# Nanobody substitutions against a Vibrio DUF3316 domain-containing protein

Target, a DUF3316 domain-containing protein from Vibrio: MKKVTTTLLASAGLIFASTSWAALQTPPPNYTFTTKHYSKTTELYGSQQAAYDAGVVLLANLQAASPQELKAKFNVIAYDPTETNSIELKDGAEISTKVIIDEQGDTRYQGVVKVGYQYLKRDENS

Starting nanobody (both chains are numbered sequentially): QVQLQESGGGLVQAGGSLRLSCAKSGRPLVLIIMGWFRQAPGKEREFVAAISWLTGTTNYADSVKGRFTILRDKGMNTAYLQMNSLEPEDTAVYYCAAGVFGDSDGSEYDFWGQGTQVTVSS

The predicted pose of the binder on its target:
Amino acid sequence: MKKVTTTLLASAGLIFASTSWAALQTPPPNYTFTTKHYSKTTELYGSQQAAYDAGVVLLANLQAASPQELKAKFNVIAYDPTETNSIELKDGAEISTKVIIDEQGDTRYQGVVKVGYQYLKRDENS
Amino acid sequence: QVQLQESGGGLVQAGGSLRLSCAKSGRPLVLIIMGWFRQAPGKEREFVAAISWLTGTTNYADSVKGRFTILRDKGMNTAYLQMNSLEPEDTAVYYCAAGVFGDSDGSEYDFWGQGTQVTVSS
Repeated sequence: MKKVTTTLLASAGLIFASTSWAALQTPPPNYTFTTKHYSKTTELYGSQQAAYDAGVVLLANLQAASPQELKAKFNVIAYDPTETNSIELKDGAEISTKVIIDEQGDTRYQGVVKVGYQYLKRDENS
Repeated sequence: QVQLQESGGGLVQAGGSLRLSCAKSGRPLVLIIMGWFRQAPGKEREFVAAISWLTGTTNYADSVKGRFTILRDKGMNTAYLQMNSLEPEDTAVYYCAAGVFGDSDGSEYDFWGQGTQVTVSS
């Protein structure tokens, strides 16, 4: 089986250690992974390509956001640092465009970014 | 870390002009909007002007329309506020703000500068 192992600045041997993220996907005791979805739109543009490109910018910024920034933008209610620090985007974000007819009757376009995100939520009634 | 550095504040006589600058540095996030806010002593912070980074569309508070102009230099990641015909009522600390994670409609700003004092003497 051939793995795509990108890791390698270290010139340390190719690996593996390849399964370490599977272990990281197991929640710690008294926590459960929670998955949510969110969409964000761009401002209006005169072309579909410009709206799409604006969506790409928005997604790239969200992908670079810290957990604290994601908490604020997604309005996640998290009470402890374990919950907050676990907030991250899922793979498989979607960028689309939608057509808007403005007040003057002109065609405008808006980028739409849909993302999934995941975080740890402390189990209740412990 | 995103940093916003204001400059260009100071003391000016009524009727005079000042130009504020705000430069973004640090993390390579792409700006979506930059804006200026101000807070006078004993008052709440109020919106002054904003510019969409991607389109260049501007928005101004009614109290400054026709006197202030917001500009951007995308290559320098810098916004400017040209303030003409200054009045004593424009005296305030001016704050730069930037939005990167939301819409460019001026309702969401993620980063703030430390502020620069503008004082307009009569």

None of these binders was made or assayed, so every structure and binding effect below is a prediction.

## 1. p.Ser52Asp + p.Asp103Lys

This pair appeared inconsequential for predicted binding, and the parent sequence was kept. In CDR2, Ser52 had hydrogen-bonded to target Glu43, whereas Asp52 leaned on and hydrogen-bonded to target Tyr45. CDR3 position 103 only grazed the target with either charge. Elsewhere, CDR3 gained hydrogen bonds to target Tyr38, Lys73 and Asn75, but lost one to Glu43 and the salt bridges from its Glu108 to Lys40 and Lys73. The gains and losses may have cancelled.

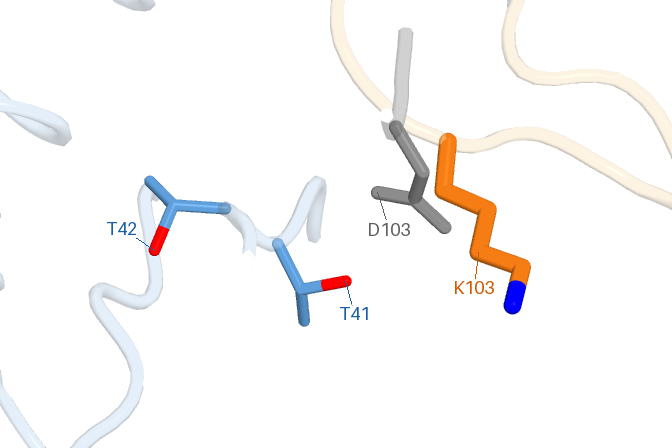
p.Asp103Lys near target Thr41 and Thr42, with the old side chain in gray, the new one in orange and target residues in blue. The close-ups each come from a single predicted structure, whose polar contacts are dashed; the text follows the consensus of the predictions, so the two can differ.

## 2. p.Leu29Gln

In the model, p.Leu29Gln rendered the binder far less sticky toward the target. Leu29, in CDR1, had rested against Asn61 on a target helix, and the mutant had no reliable docked position. Glutamine might seem a natural partner for asparagine, but a polar amide is costly to bury without good hydrogen bonds. A nonpolar surface probably served better here.

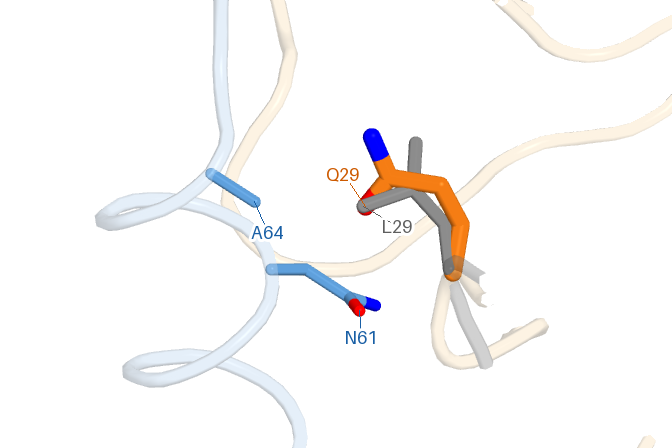
p.Leu29Gln overlaid on the parent's pose, with target Asn61 and Ala64.

## 3. p.Arg27Lys + p.Phe111Leu

With these two substitutions, the binder's predicted hold on the target loosened sharply, leaving no trustworthy complex. Arg27 in CDR1 had formed both a salt bridge with target Glu69 and a hydrogen bond to the backbone of target Ala64. Lysine keeps the charge but lacks the broad guanidinium group that can serve two partners at once. Phe111 in CDR3 had only brushed Glu69, though it may have supported its own loop, so either change could have been responsible.

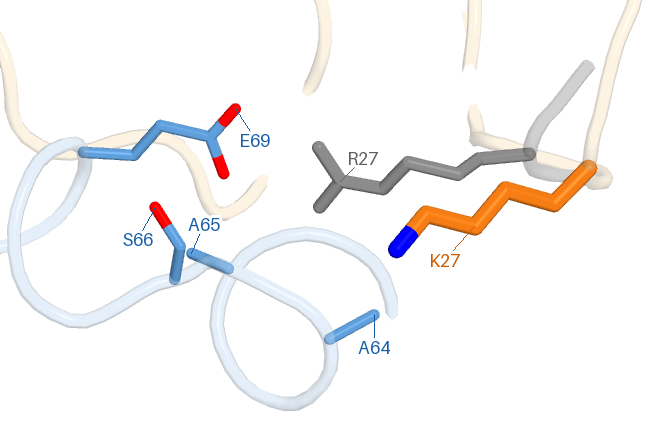
p.Arg27Lys overlaid on the parent's pose, with target Ala64, Ala65, Ser66 and Glu69.

## 4. p.Val30Leu + p.Ile32Gln

Set against the parent sequence, this CDR1 pair lost on predicted binding. Leu30 did what Val30 had done, lying against target Val57 and hydrogen-bonding through its backbone to target Asn61. Gln32, however, gave up the packing of Ile32 on target Leu58 and made only glancing contacts. Binder Ser104 also lost its hydrogen bond to target Glu43. An amide facing a greasy helix surface seemed the likelier culprit, although it was not tried alone.

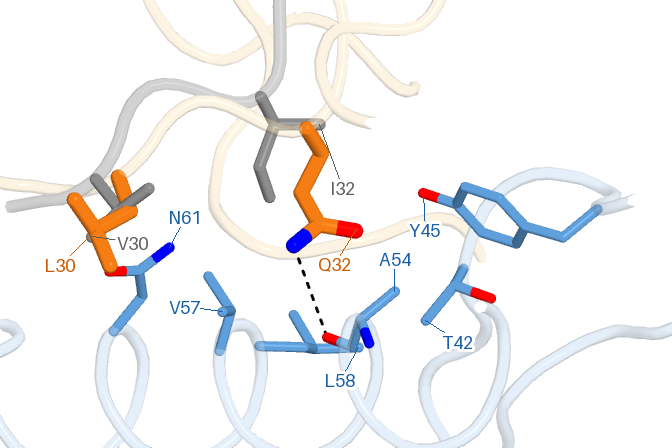
p.Val30Leu + p.Ile32Gln, with target residues including Ala54, Val57, Leu58 and Asn61.

## 5. p.Asp103Gly + p.Ser104Thr

These neighboring CDR3 substitutions appeared severely detrimental to predicted binding, and the mutant could not be placed with confidence. Asp103 had hardly reached target Thr41 and Thr42, while Ser104 had hydrogen-bonded to target Glu43. Threonine retains a hydroxyl, so the old contacts offered little explanation. Added flexibility from glycine, or crowding from threonine's branch, may have altered the loop.

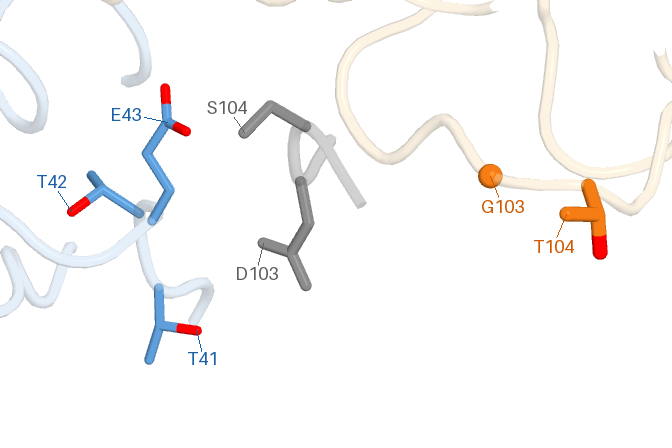
p.Asp103Gly + p.Ser104Thr overlaid on the parent's pose, with target Thr41, Thr42 and Glu43.

## 6. p.Leu29Phe

p.Leu29Phe left the modelled binder about as sticky as before and was not adopted. The ring kept leucine's contact with target Asn61 and extended to Ala64, Ala65 and Glu69. Meanwhile, CDR3 gained backbone hydrogen bonds to target Lys40 and Lys73 but lost the Ser104 bond to target Glu43. Binder Glu108 also gave up both salt bridges and sat near the like-charged Glu43. Position 29 apparently had room for a larger hydrophobe, with no net reward.

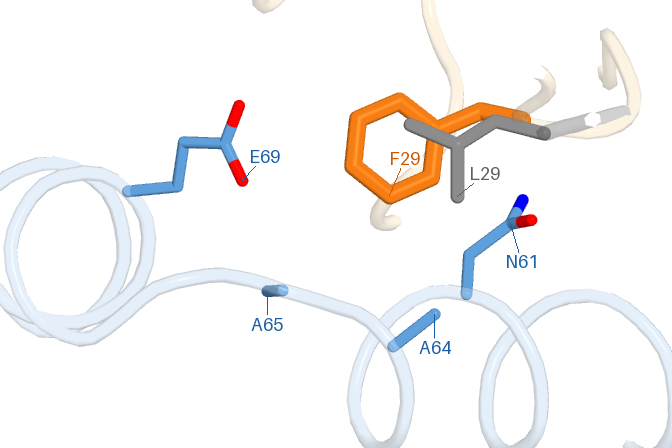
p.Leu29Phe with target Asn61, Ala64, Ala65 and Glu69.

## 7. p.Thr55Tyr + p.Val100Gln

With this pair, the computed grip on the target weakened drastically, and no convincing binding mode emerged. Thr55 in CDR2 had nestled against target loop residues Glu43 and Tyr45, hydrogen-bonding to the former. Val100 in CDR3 had bonded to target Asn61 through its backbone. Tyrosine may have been too bulky for the first site, or glutamine may have disturbed the loop at the second.

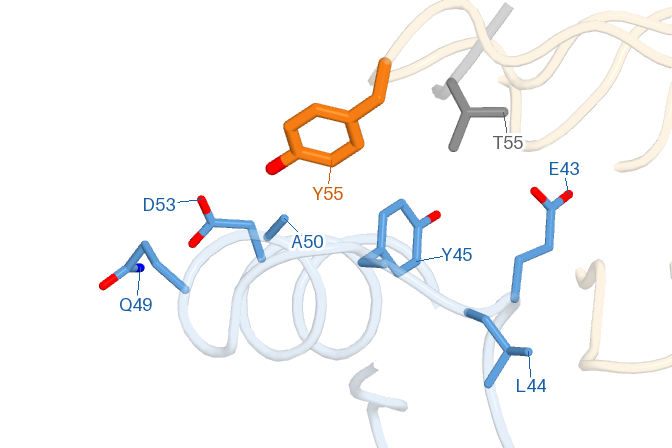
p.Thr55Tyr with target residues including Glu43, Leu44, Tyr45 and Asp53.

## 8. p.Val30Leu + p.Gly102Ser

Here the predicted advantage over the parent sequence went to the mutant, which became the new parent. Leu30 again preserved the contacts with target Val57 and Asn61, and Ser102, like the glycine before it, only skimmed the target.

The visible gains lay nearby in CDR3. The Phe101 backbone bonded to target Lys73, Asp103 settled against target Lys40, and Ser104 paired backbone to backbone with Thr41 on a target strand. These seemingly outweighed the loss of two hydrogen bonds to target Glu43 and the salt bridge from binder Glu108 to Lys40. Serine may have steadied the loop, but neither substitution was isolated.

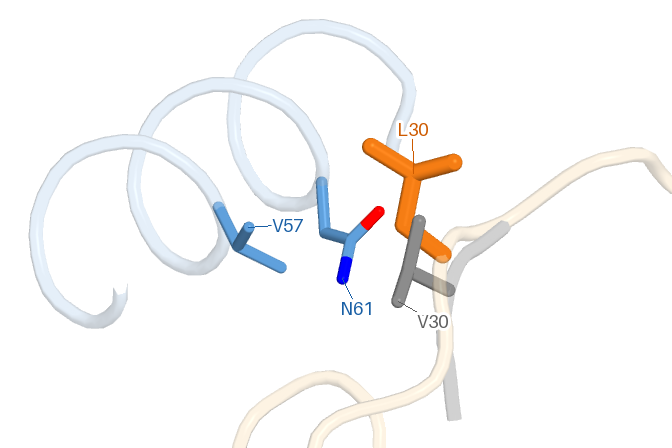
p.Val30Leu with target Val57 and Asn61.

## 9. p.Asp103Lys

On its own, p.Asp103Lys appeared highly detrimental to predicted binding. In the new parent, Asp103 hydrogen-bonded to target Tyr38, lay against Lys40 and formed a salt bridge with Lys73. Lys103 instead rested on target Thr41 and Thr42, plausibly repelled by the two lysines. Binder Ser104 traded its bonds to Thr41 for one to Glu43, and binder Phe101 lost contact with target Leu62. The same substitution had been tolerated in mutant 1, alongside p.Ser52Asp, perhaps because Asp103 was not yet engaged there.

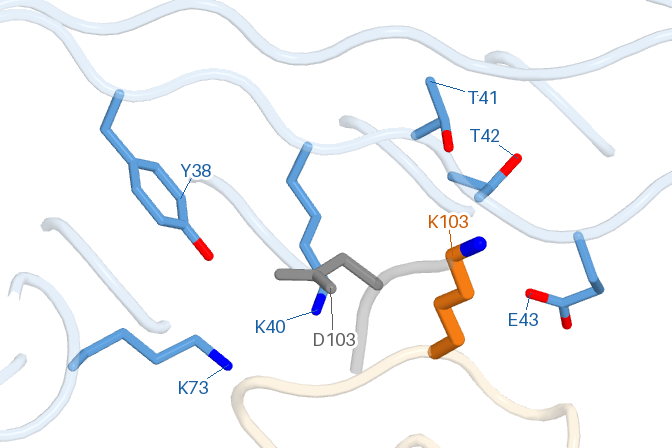
p.Asp103Lys with target residues including Tyr38, Lys40, Thr41, Thr42 and Lys73.

## 10. p.Ile32Leu

p.Ile32Leu made the binder stickier in the prediction and was carried forward. Ile32 had covered target Val57 and Leu58, whereas Leu32 covered Ala54 and Val57, and binder Leu54 picked up a contact with target Asp53. Leucine is just as large as isoleucine but branches one carbon farther out. That shape probably fitted the helix better while keeping the nonpolar character that Gln32 had lacked.

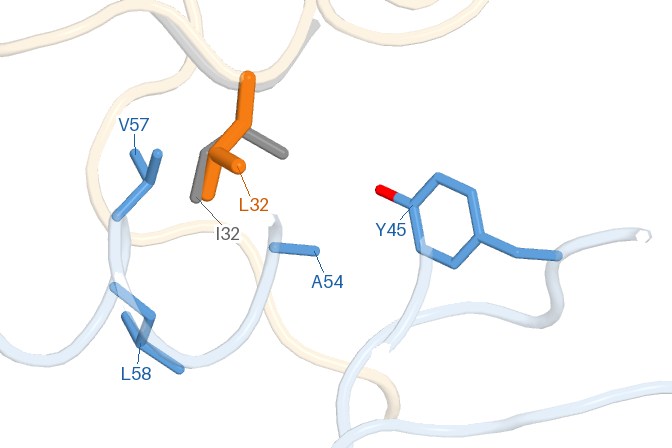
p.Ile32Leu with target Tyr45, Ala54, Val57 and Leu58.

## 11. p.Phe101Gln

With p.Phe101Gln, the modelled hold on the target slackened greatly, and the complex lost any dependable arrangement. Phe101 in CDR3 had been wedged among target Asn61, Leu62, Ala65, Glu69 and Lys73, with its backbone also bonded to Lys73. Several of those residues are polar, but their carbon stems can still cradle an aromatic ring. Glutamine presumably could not replace that broad, flat anchor.

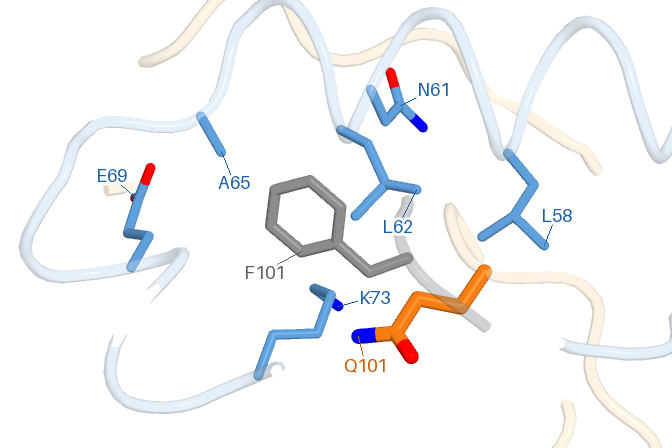
p.Phe101Gln with target Leu58, Asn61, Leu62, Ala65, Glu69 and Lys73.

## 12. p.Arg27Ile + p.Val100Ser

Between this mutant and the parent sequence, predicted binding favored the parent by a wide margin. The mutant's placement on the target was uncertain. Isoleucine can supply neither the salt bridge to target Glu69 nor the hydrogen bond to target Ala64 that Arg27 had made. Serine could in principle keep the backbone bond from position 100 to target Asn61, but may have supported the loop less well than valine. The two effects could not be separated.

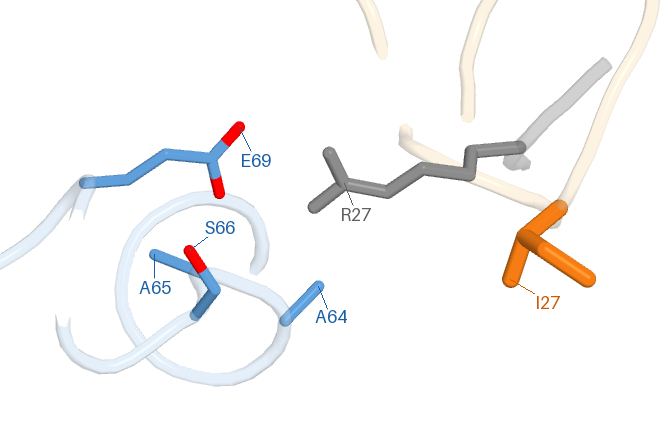
p.Arg27Ile with target Ala64, Ala65, Ser66 and Glu69.

## 13. p.Leu30Ile + p.Asp103Pro

This combination appeared very harmful to computed binding. Ile30 retained leucine's contacts with target Val57 and Asn61. Pro103 abandoned target Tyr38, Lys40 and Lys73 and merely grazed Thr41. The Phe101 backbone bond to Lys73 also went, as did the packing of binder Leu32 on target Ala54 and binder Leu54 on target Asp53. Proline removes the charge and constrains the backbone, making it the stronger suspect, though isoleucine may have contributed.

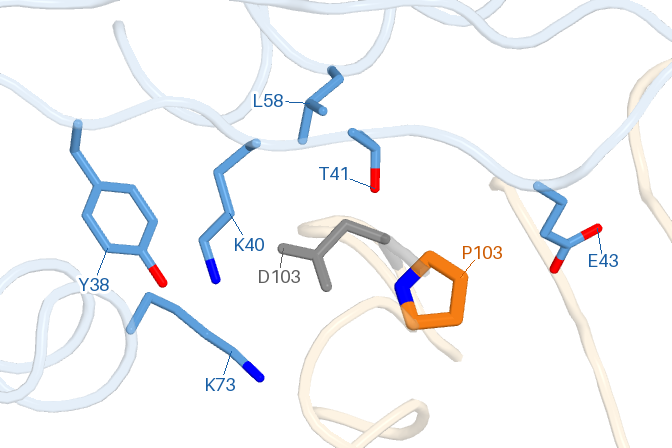
p.Asp103Pro with target residues including Tyr38, Lys40, Thr41 and Lys73.

## 14. p.Leu29Ile + p.Leu32Ile

These two isomer swaps rendered the modelled binder much less sticky. Ile29 still touched target Asn61, while Ile32 moved from target Ala54 back to Leu58, keeping Val57. Binder Arg27, Leu54 and Phe101 lost their respective contacts with the target's Ala64 backbone, Asp53 and Lys73 (the hydrogen bond). New salt bridges from binder Glu108 and Asp110 to Lys73 did not compensate. Undoing mutant 10 probably explained part of the drop, and branching next to the backbone at 29 may have added to it.

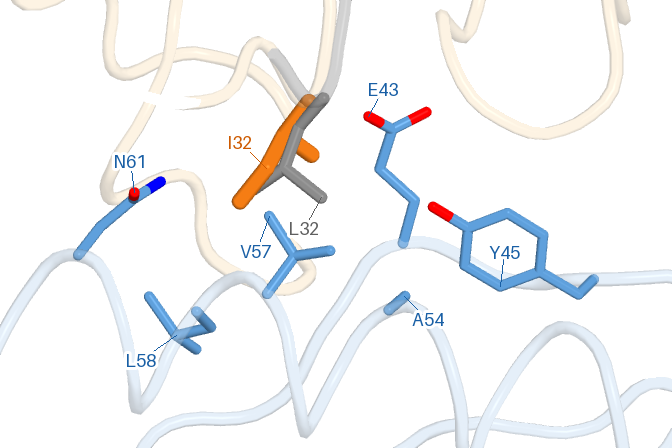
p.Leu32Ile with target residues including Ala54, Val57, Leu58 and Asn61.

## 15. p.Ser52Leu + p.Thr57Ser

With this CDR2 pair, the predicted hold tightened, and both substitutions entered the parent sequence. Ser52, no longer bonded to target Glu43 since mutant 8, had been only just within reach of target Tyr45. Leu52 packed against both, probably filling space beside the tyrosine ring and the glutamate's stem. Binder Leu54 also reached target Val57, and binder Glu108 came against Glu43. Binder position 57 made no lasting contact before or after, so leucine was the more plausible source of the gain, though it was never tried alone.

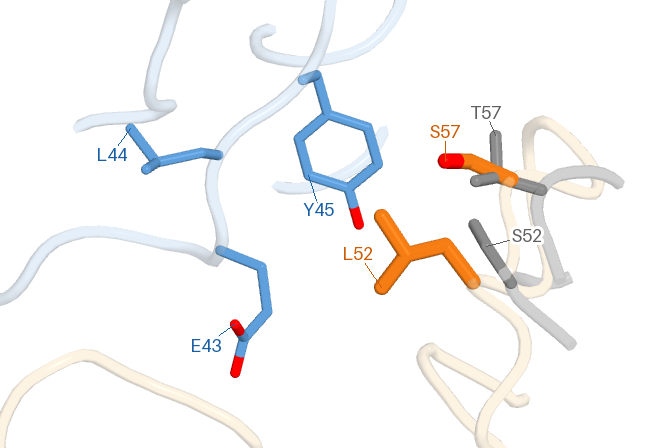
p.Ser52Leu + p.Thr57Ser with target Glu43, Leu44 and Tyr45.

## 16. p.Thr55Val + p.Ser107Asp

Against the parent sequence, this pair came out roughly tied in predicted binding and was not kept. Val55 lay on target Tyr45 just as the similarly shaped Thr55 had, suggesting that the hydroxyl was dispensable by then. In CDR3, Ser107 had made no persistent contact, and Asp107 added a backbone hydrogen bond to target Lys73 without evident benefit.

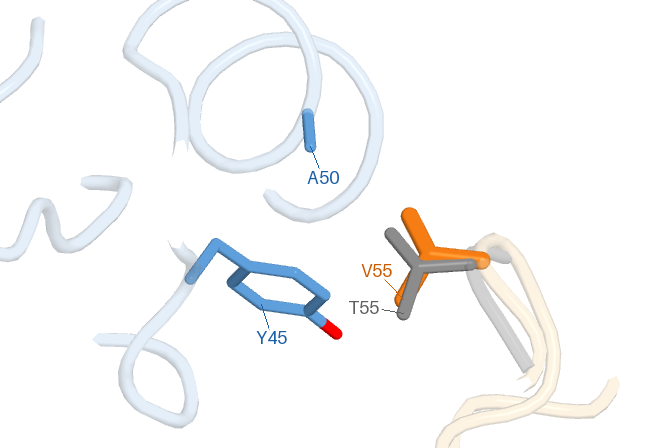
p.Thr55Val with target Tyr45 and Ala50.

## 17. p.Asp103Tyr

p.Asp103Tyr appeared strongly detrimental to predicted binding, with no credible docking for the mutant. Asp103 had fitted against target Tyr38 and Lys40, hydrogen-bonding to the tyrosine and pairing with the charge of target Lys73. A large neutral ring cannot form that salt bridge and may not have fitted. Together with the lysine and proline mutants, this suggested a site suited to a small acidic residue.

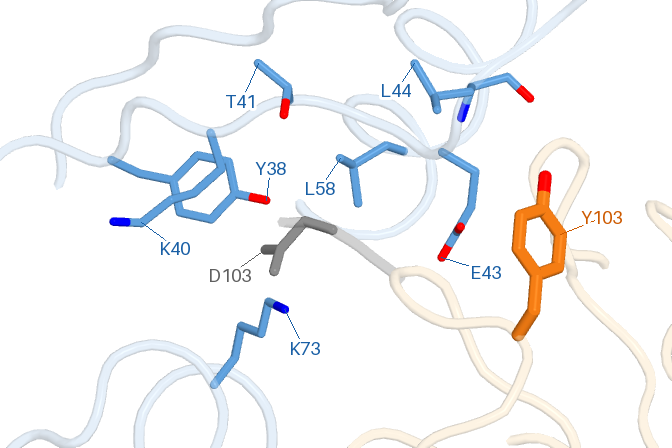
p.Asp103Tyr overlaid on the parent's pose, with target residues including Tyr38, Lys40, Thr41 and Lys73.

## What the predictions favored

The best design was mutant 15, carrying p.Val30Leu + p.Ile32Leu + p.Ser52Leu + p.Thr57Ser + p.Gly102Ser. It had a confidently modelled interface and far better predicted binding than the start.

Final sequence: QVQLQESGGGLVQAGGSLRLSCAKSGRPLLLLIMGWFRQAPGKEREFVAAILWLTGSTNYADSVKGRFTILRDKGMNTAYLQMNSLEPEDTAVYYCAAGVFSDSDGSEYDFWGQGTQVTVSS

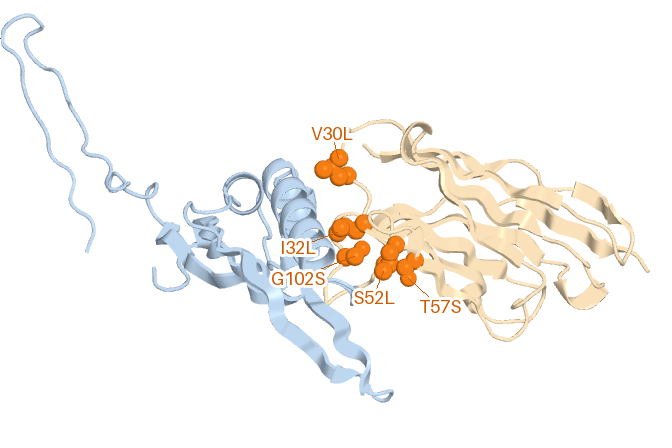
The whole final complex, with the target in pale blue, the binder in pale orange and side chains that differ from the start as orange spheres.

The predictions favored nonpolar side chains along the target helix from Asp53 to Asn61, supplied by leucines at binder positions 29, 30, 32 and 54. Leucine beat isoleucine at 32, and phenylalanine was tolerated at 29. The target's Glu43 and Tyr45 loop suited Leu52, with a compact threonine or valine at 55. Binder Phe101 provided the aromatic anchor among target Asn61, Leu62, Ala65, Glu69 and Lys73.

Around that core, the favored polar groups had specific partners. Binder Asp103 engaged target Tyr38, Lys40 and Lys73, Ser104 bonded to target Thr41, and Asp105 paired with Lys40. Binder Arg27 and Val100 also seemed worth keeping, although they were only replaced in double mutants.

The predictions argued against glutamine at 29, 101 and probably 32, and against replacing Asp103 once it was engaged. They also gave no reason to chase extra contacts for their own sake, since several mutants gained hydrogen bonds or salt bridges without improving.